# Editing a nanobody against a DUF86 domain-containing protein

The target was a bacterial DUF86 domain-containing protein.

Target sequence: MPRDWRIRRSDIIEACERAMGYVKDVDFTAFQADAMRQDAVVRCIEIIGEAARHMPEDARALFPDVSWEDVVGMRNLLAHEYFGVDLTIVWTTVQEDLPALARSLREK

Starting nanobody, numbered sequentially along the chain: QVQLQESGGGLVQAGGSLRLSCATSTHSDNIIRMAWFRQAPGKEREFVAVLYLIMGVTDYANSVKNRFTISRDNAKNTVYLQMNSLKPEDTAVYYCAATEEVGSRTPPSPYDNWGQGTQVTVSS

Predicted starting complex, target first:
Amino acid sequence: MPRDWRIRRSDIIEACERAMGYVKDVDFTAFQADAMRQDAVVRCIEIIGEAARHMPEDARALFPDVSWEDVVGMRNLLAHEYFGVDLTIVWTTVQEDLPALARSLREK
Amino acid sequence: QVQLQESGGGLVQAGGSLRLSCATSTHSDNIIRMAWFRQAPGKEREFVAVLYLIMGVTDYANSVKNRFTISRDNAKNTVYLQMNSLKPEDTAVYYCAATEEVGSRTPPSPYDNWGQGTQVTVSS
Repeated sequence: MPRDWRIRRSDIIEACERAMGYVKDVDFTAFQADAMRQDAVVRCIEIIGEAARHMPEDARALFPDVSWEDVVGMRNLLAHEYFGVDLTIVWTTVQEDLPALARSLREK
Repeated sequence: QVQLQESGGGLVQAGGSLRLSCATSTHSDNIIRMAWFRQAPGKEREFVAVLYLIMGVTDYANSVKNRFTISRDNAKNTVYLQMNSLKPEDTAVYYCAATEEVGSRTPPSPYDNWGQGTQVTVSS
């Protein structure tokens, strides 16, 4: 249903904005020292991936600037079962990719 | 340091298509963003397209939107610019640029590495 995918889109945008807000006025050194902030940002990325996984194919076609496979797979890229979360990738994602993702989704 | 090499430029008639390639060095896993820029004679270099490699999001200059497509191969060693419906105004040297992961930068991150450029000439 068209309304269903709009809920998924809204969930993604809100999680992007929350993650960006969690690192507002924070540099990478402070981020590295704050495990709670790290966990909060990672959780937002997980929410984004789960919402994206539920986007139907016809809705995904409305957003050709988004690689839905990469968005869905992001959680696996960020973490290793035995080595923890790659903080540089998490930081880069929230600083570079999430703003672009939110903008792309808002254009529809 | 990553090295970038563009290819695929040439002479094409208006309405035609070209695909540019940007090959990266073998240690490209640190690249987080790749983009195409262009510079026509006597003009400033201008943004064309960007690919944010972590989430796979793309964006374009308004002048090329719906005509140009930035993409990458599965090995992530090559980024492409598919240029369709070319116009004489698209005549320029096209540059590939990349941002490597540095962790502490204020966004938007600068482009650390630039290719040598490839000439695209679109005839009337």

All structures here were modelled, and every effect on binding came from a computed interface score rather than an experiment.

## Trial 1: Y52F/S104R

With Y52F/S104R, the nanobody was far less likely to bind than the starting template, by the model. Its Y52, in CDR2, had rested against target E96, D97 and A100, while S104, in CDR3, had grazed target F28. The variant found no reliable placement, so the lost hydroxyl and the bulky new cation could not be judged separately.

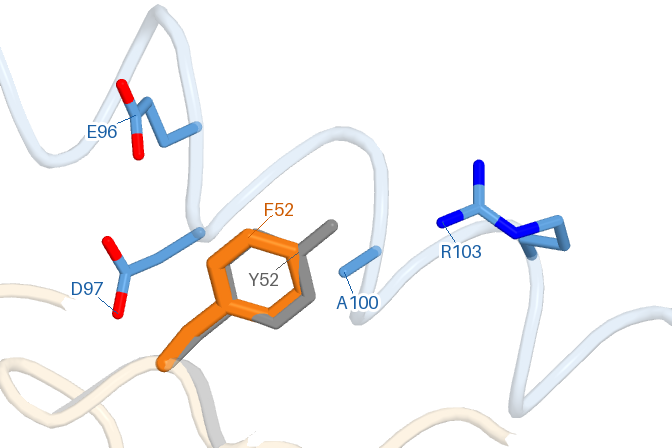
Y52F near target E96, D97, A100 and R103, with the old side chain gray, the new one orange and target residues blue. Here and below, any dashes link polar atoms that lie close in one sampled model; a bond that most other predictions lack is treated as absent in the text.

## Trial 2: M55L

M55L raised predicted affinity and became the template. In CDR2, methionine had reached target V71, M74, T93, D97 and L98. Leucine kept M74, T93 and D97, including the backbone hydrogen bond to D97, while binder I54 lost target M74 and binder G56 lost its bond to target S67. These losses did not explain the gain, though a less flexible side chain may have suited this largely hydrophobic patch.

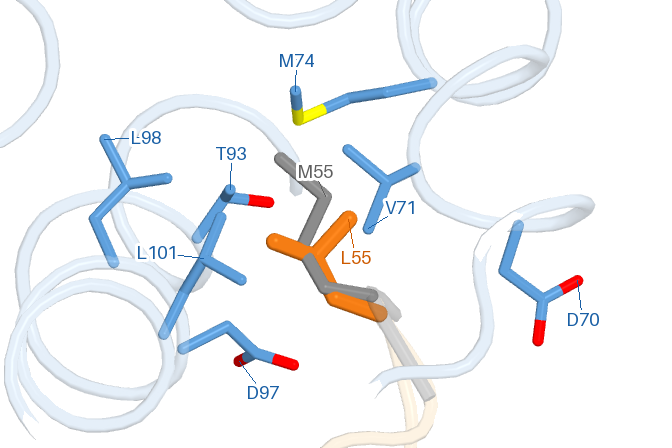
M55L among target V71, M74, T93, D97 and L98.

## Trial 3: Y52M/G103V

Y52M/G103V was far inferior by the score. The edits removed the ring lying against target E96, D97 and A100 and added a branched side chain at a CDR3 glycine that had brushed target F28 and W91. No dependable complex emerged, and either edit could have been responsible.

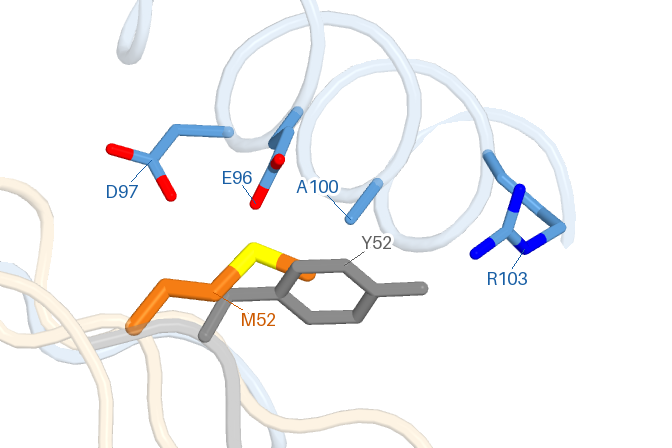
Y52M beside target E96, D97 and A100.

## Trial 4: T58A/V102I

The T58A/V102I variant was predicted to bind more tightly and became the template. In CDR2, A58 gave up threonine's side-chain hydrogen bond to target D65 but stayed against it, keeping the backbone pairing. In CDR3, V102 had only skimmed target W91, T92 and E96, whereas the longer isoleucine settled against W91 and Q95. Binder G56 also regained its backbone bond to target S67. Fuller nonpolar contact may have helped, but neither edit was isolated.

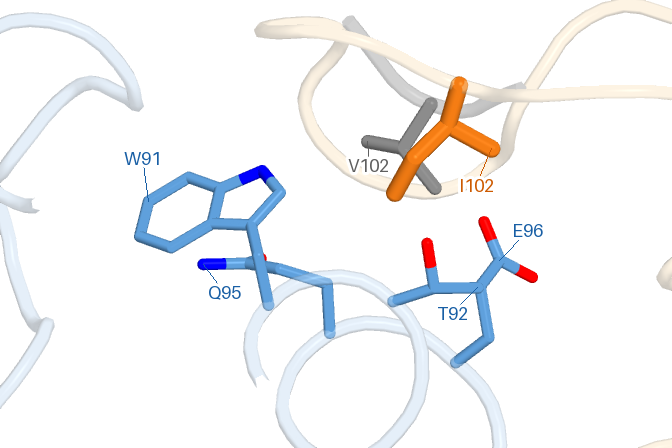
V102I near target W91, T92, Q95 and E96.

## Trial 5: Y52N/I102D

Predicted affinity was much lower for Y52N/I102D, which the model could not place with confidence. Small polar groups replaced both the ring against target E96, D97 and A100 and the isoleucine against target W91 and Q95. Lost nonpolar surface, or a new carboxylate near the acidic target helix, may have been the cost.

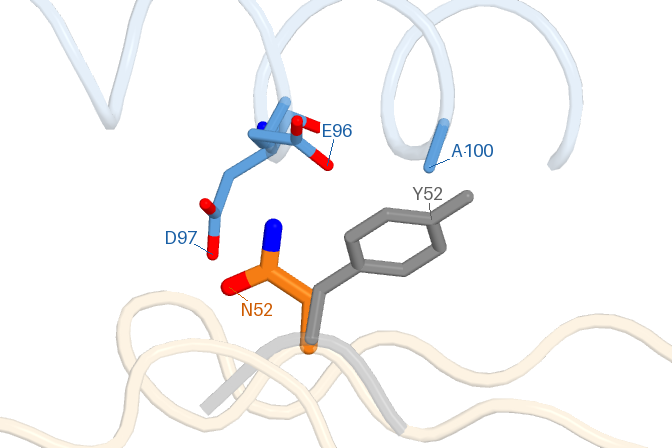
Y52N laid onto the template's pose, with target E96, D97 and A100.

## Trial 6: A58R

A58R left predicted affinity about the same, so alanine stayed. Arginine preserved the contact and backbone pairing with target D65 and added a hydrogen bond to the backbone of target P64, while binder I54 picked up target I89. Position 58 therefore seemed to work mainly through its main chain.

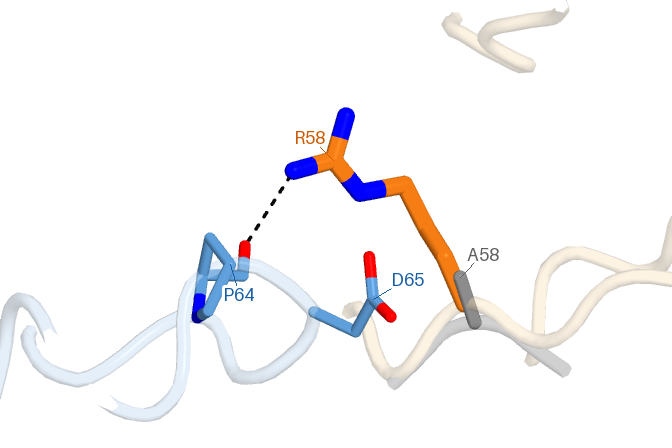
A58R beside target P64 and D65.

## Trial 7: L55V/D59I

The modelled interface deteriorated with L55V/D59I. In the template's CDR2, L55 had lain against target V71, M74, T93 and D97, and D59 had formed a salt bridge with target R103. The variant docked differently, with V55 against target D39 and R43, and I59 against target R75 and A79. Shortening one anchor and neutralizing another may have undermined the original pose.

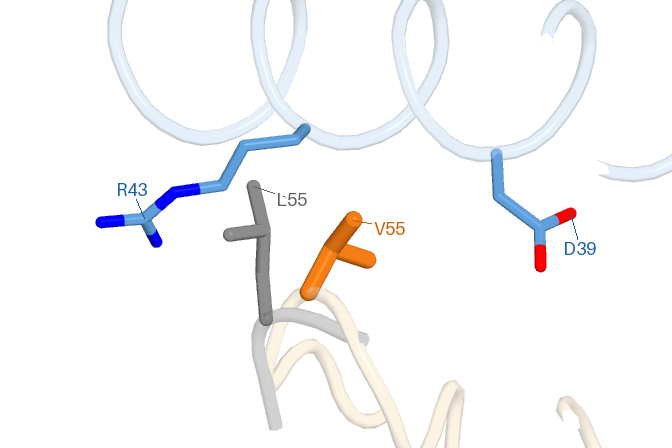
L55V near target D39 and R43, with the old binder laid onto the new pose.

## Trial 8: D59S

D59S alone made the nanobody far less likely to bind, by the model, and left it without a credible pose. Serine is uncharged and could not maintain the salt bridge to target R103, which suggested that this template depended on the aspartate's charge.

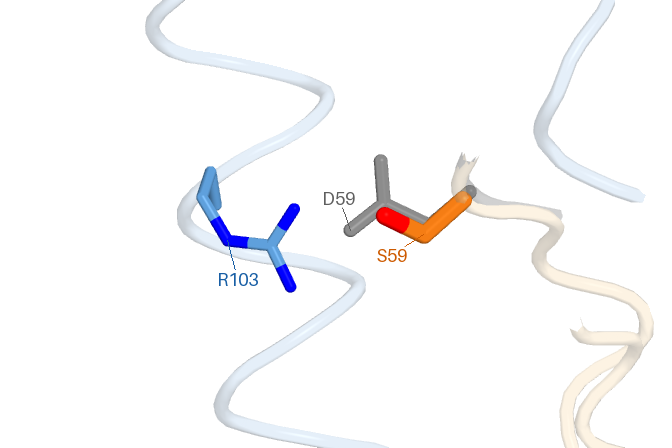
D59S laid onto the template's pose, with target R103.

## Trial 9: L55I/E101V

L55I/E101V was roughly level by the score and was not kept. I55 retained target M74 and D97, backbone bond included, but exchanged V71 and T93 for L101. In CDR3, V101 added target I89 to glutamate's contact with T88. Binder I54 also reached I89, but lost target T92, T93 and its bond to D97, while binder S104 gained a backbone bond to T88. Gains and losses apparently cancelled.

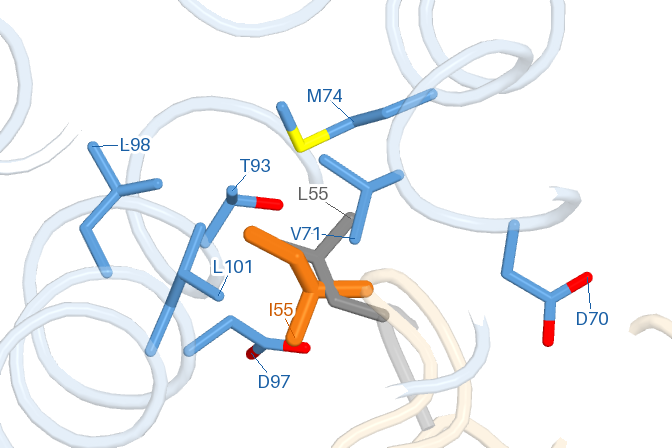
L55I among target V71, M74, T93, D97 and L101.

## Trial 10: I54L/V57E

I54L/V57E was predicted to bind far more weakly. In CDR2, I54 had covered target T92, T93 and D97, and V57 had sat against target A100 and L101. The model settled on no convincing arrangement. A carboxylate would be expected to suit that nonpolar pair poorly, but the altered branching at 54 could also have mattered.

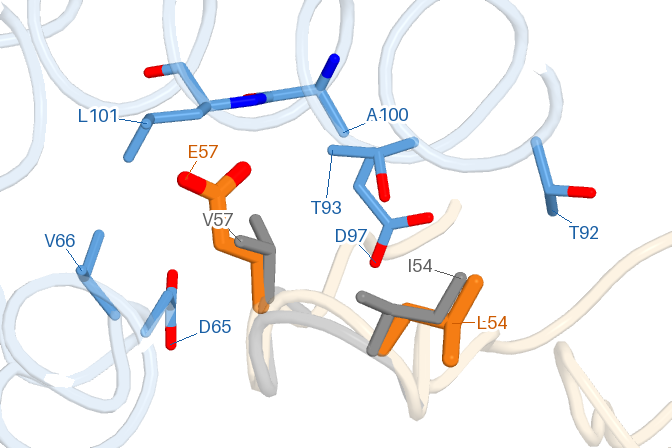
I54L/V57E laid onto the template's pose, with target T92, T93, D97, A100 and L101.

## Trial 11: Y52F/I54Y

The modelled interface deteriorated sharply with Y52F/I54Y. F52 met target E96, D97 and A100 just as tyrosine had. Y54 kept target T92 and the backbone bond to D97, but traded side-chain contact with T93 and D97 for M74 and I89. That shift hinted at a poor fit for the large ring at 54, without isolating it.

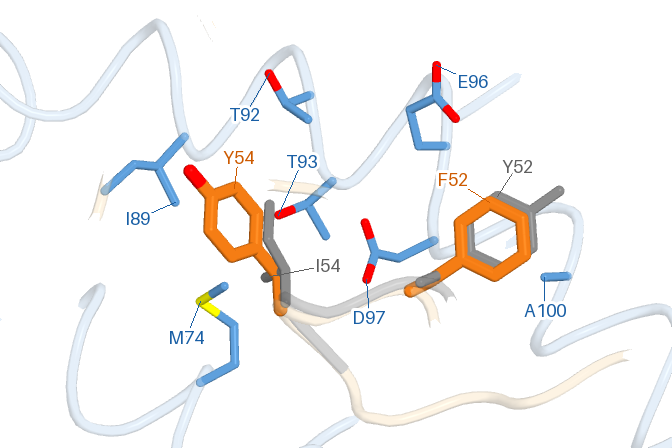
I54Y and Y52F with target M74, I89, T92, T93, E96, D97 and A100.

## Trial 12: D59Y/S104P

Predicted affinity fell steeply for D59Y/S104P, and its placement was unreliable. Tyrosine removed the charge paired with target R103, and proline constrained the CDR3 backbone where serine had touched target F28. The result echoed D59S, although proline may have added its own penalty.

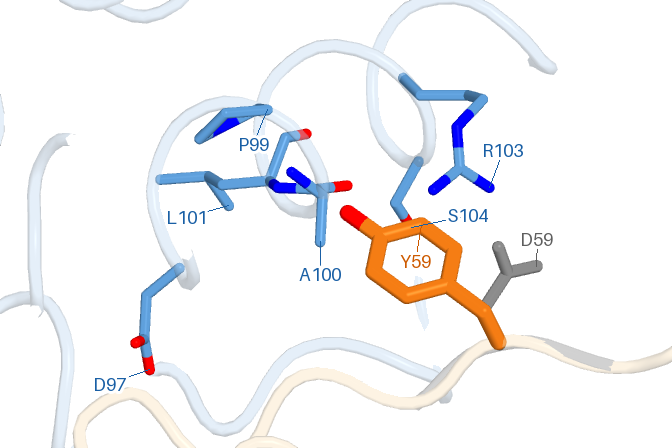
D59Y laid onto the template's pose, near target A100, R103 and S104.

## Trial 13: Y52H/S109T

Y52H/S109T was inferior by the score. Histidine still met target D97 and A100 but lost tyrosine's contact with E96, whereas T109, in CDR3, kept serine's hydrogen bond to target E96. The smaller ring seemed the likelier cause.

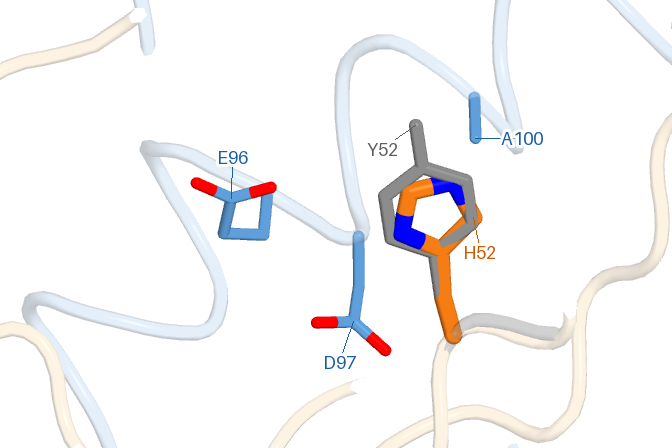
Y52H beside target E96, D97 and A100.

## Trial 14: N30G/P110D

The modelled interface improved with N30G/P110D, which became the template. Neither position, 30 in CDR1 or 110 in CDR3, touched the target consistently before or after. Elsewhere in CDR3, G103 gained a backbone hydrogen bond to target E96, and R105 approached the like-charged target R103. Binder E101, P107 and S109 released target T88, Q95 and E96, respectively. The contacts did not readily explain the gain, which may have come indirectly from a change in loop shape.

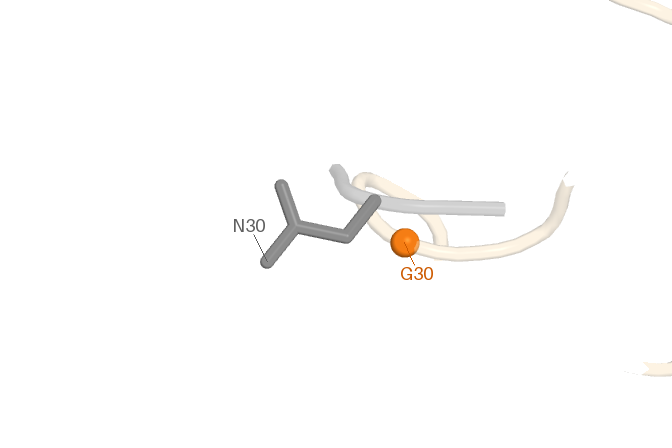
N30G, with no target residue close enough to be drawn.

## Trial 15: I102F

With I102F, the nanobody was predicted to bind more weakly. Isoleucine had rested against target Q95 and E96, and phenylalanine added W91 and T92. Wider contact brought no benefit, perhaps because the rigid ring fitted the helix surface less comfortably.

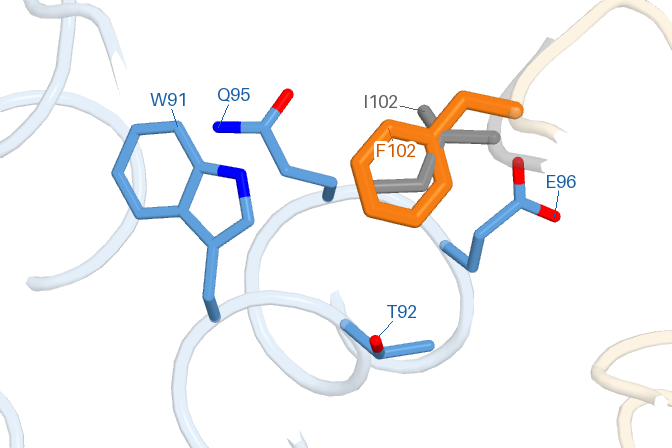
I102F against target W91, T92, Q95 and E96.

## Trial 16: I54D/G56Y

By the model, I54D/G56Y was much less likely to bind, and no trustworthy pose was found. I54 had contacted target I89, T92, T93 and D97, and G56 had paired with the backbone of target S67. Aspartate beside D97 would invite repulsion, while tyrosine added bulk to CDR2, so either could have contributed.

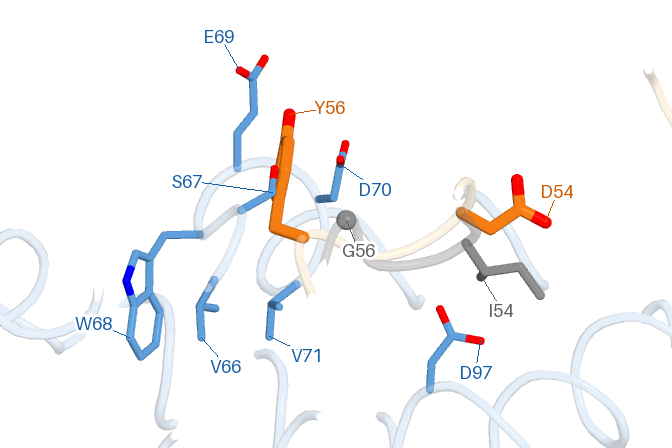
I54D/G56Y laid onto the template's pose, with target S67, D70, V71 and D97.

## Trial 17: Y52F/G56Y

Predicted affinity was essentially unchanged by Y52F/G56Y, and the template stood. F52 kept target E96, D97 and A100. Y56 leaned on target D70 instead of bonding to S67, binder R72 lost its salt bridge to D70, and binder R105 touched target R103. Both edits seemed tolerable here, which pointed to their partners, S104R, I54Y and I54D, as the likelier causes of earlier losses.

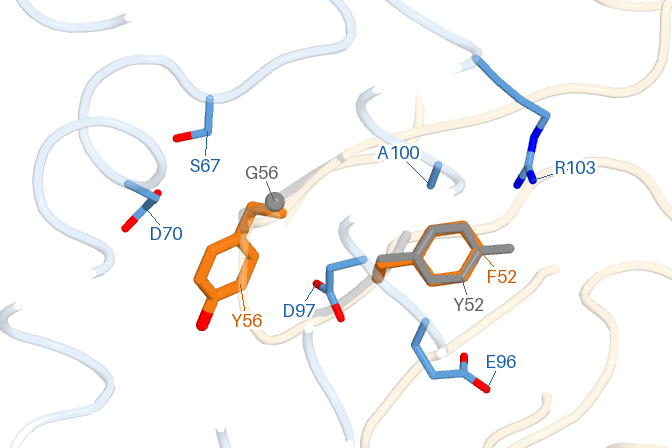
Y52F and G56Y with target S67, D70, E96, D97 and A100.

## Trial 18: I54M/L55Y

I54M/L55Y lowered predicted affinity greatly and gave no well-defined complex. The two branched residues had together covered target V71, M74, I89, T92, T93 and D97, each with a backbone bond to D97. A flexible chain and a large polar ring may have disrupted that fit, though their shares were unresolved.

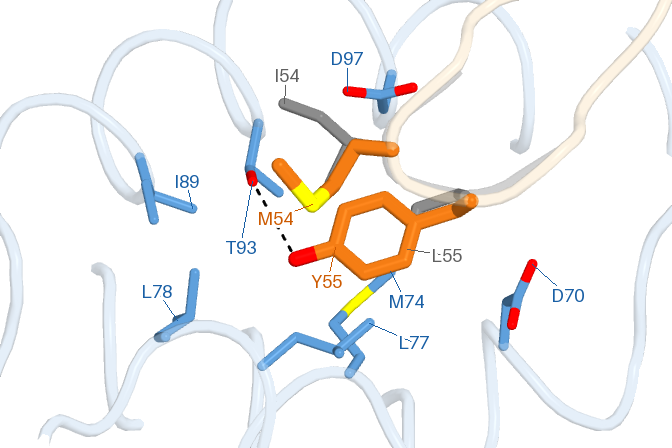
L55Y and I54M near target M74, I89, T93 and D97.

## Trial 19: Y52H

On its own, Y52H was inferior by the score. Histidine hydrogen-bonded to target E96 and kept A100, but no longer lay against E96 and D97, while binder I102 gained target T92. The polar bond apparently could not replace the broader coverage of a six-membered ring.

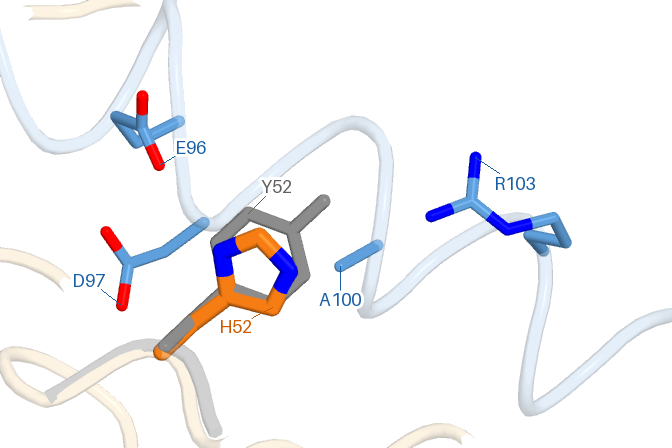
Y52H near target E96, D97, A100 and R103.

## The final design

The best design came from trial 14 and carried N30G/M55L/T58A/V102I/P110D. Its predicted affinity was far higher than the starting nanobody's, and its interface was modelled with confidence.

Final sequence: QVQLQESGGGLVQAGGSLRLSCATSTHSDGIIRMAWFRQAPGKEREFVAVLYLILGVADYANSVKNRFTISRDNAKNTVYLQMNSLKPEDTAVYYCAATEEIGSRTPPSDYDNWGQGTQVTVSS

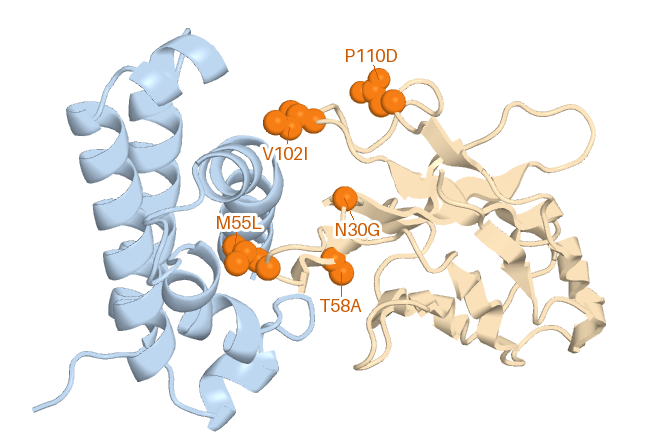
The final complex, with the target pale blue, the binder pale orange and side chains that differ from the start as orange spheres.

## What this target wants from a binder

The predictions favored an interface led by CDR2: tyrosine or phenylalanine at 52 over target E96, D97 and A100, isoleucine at 54 and leucine at 55 with backbone bonds to target D97, and nonpolar V57 against target A100 and L101. Position 58 paired with target D65 through its backbone and accepted small or long side chains.

Around that core, isoleucine suited binder position 102, beside target Q95 and E96. Binder R33, K65 and R72 formed salt bridges with target E96, E107 and D70, though the last appeared dispensable. Every replacement of binder D59 fared worse, yet in the final model it lay near the like-charged target E107 without its bridge to R103, so its role remained uncertain.

The predictions argued against histidine at 52, phenylalanine at 102 and serine at 59. Less directly, since the edits came in pairs, they discouraged non-aromatic residues at 52, large rings at 54 or 55, and acids at 54, 57 or 102. Extra contacts alone were a poor guide to predicted affinity.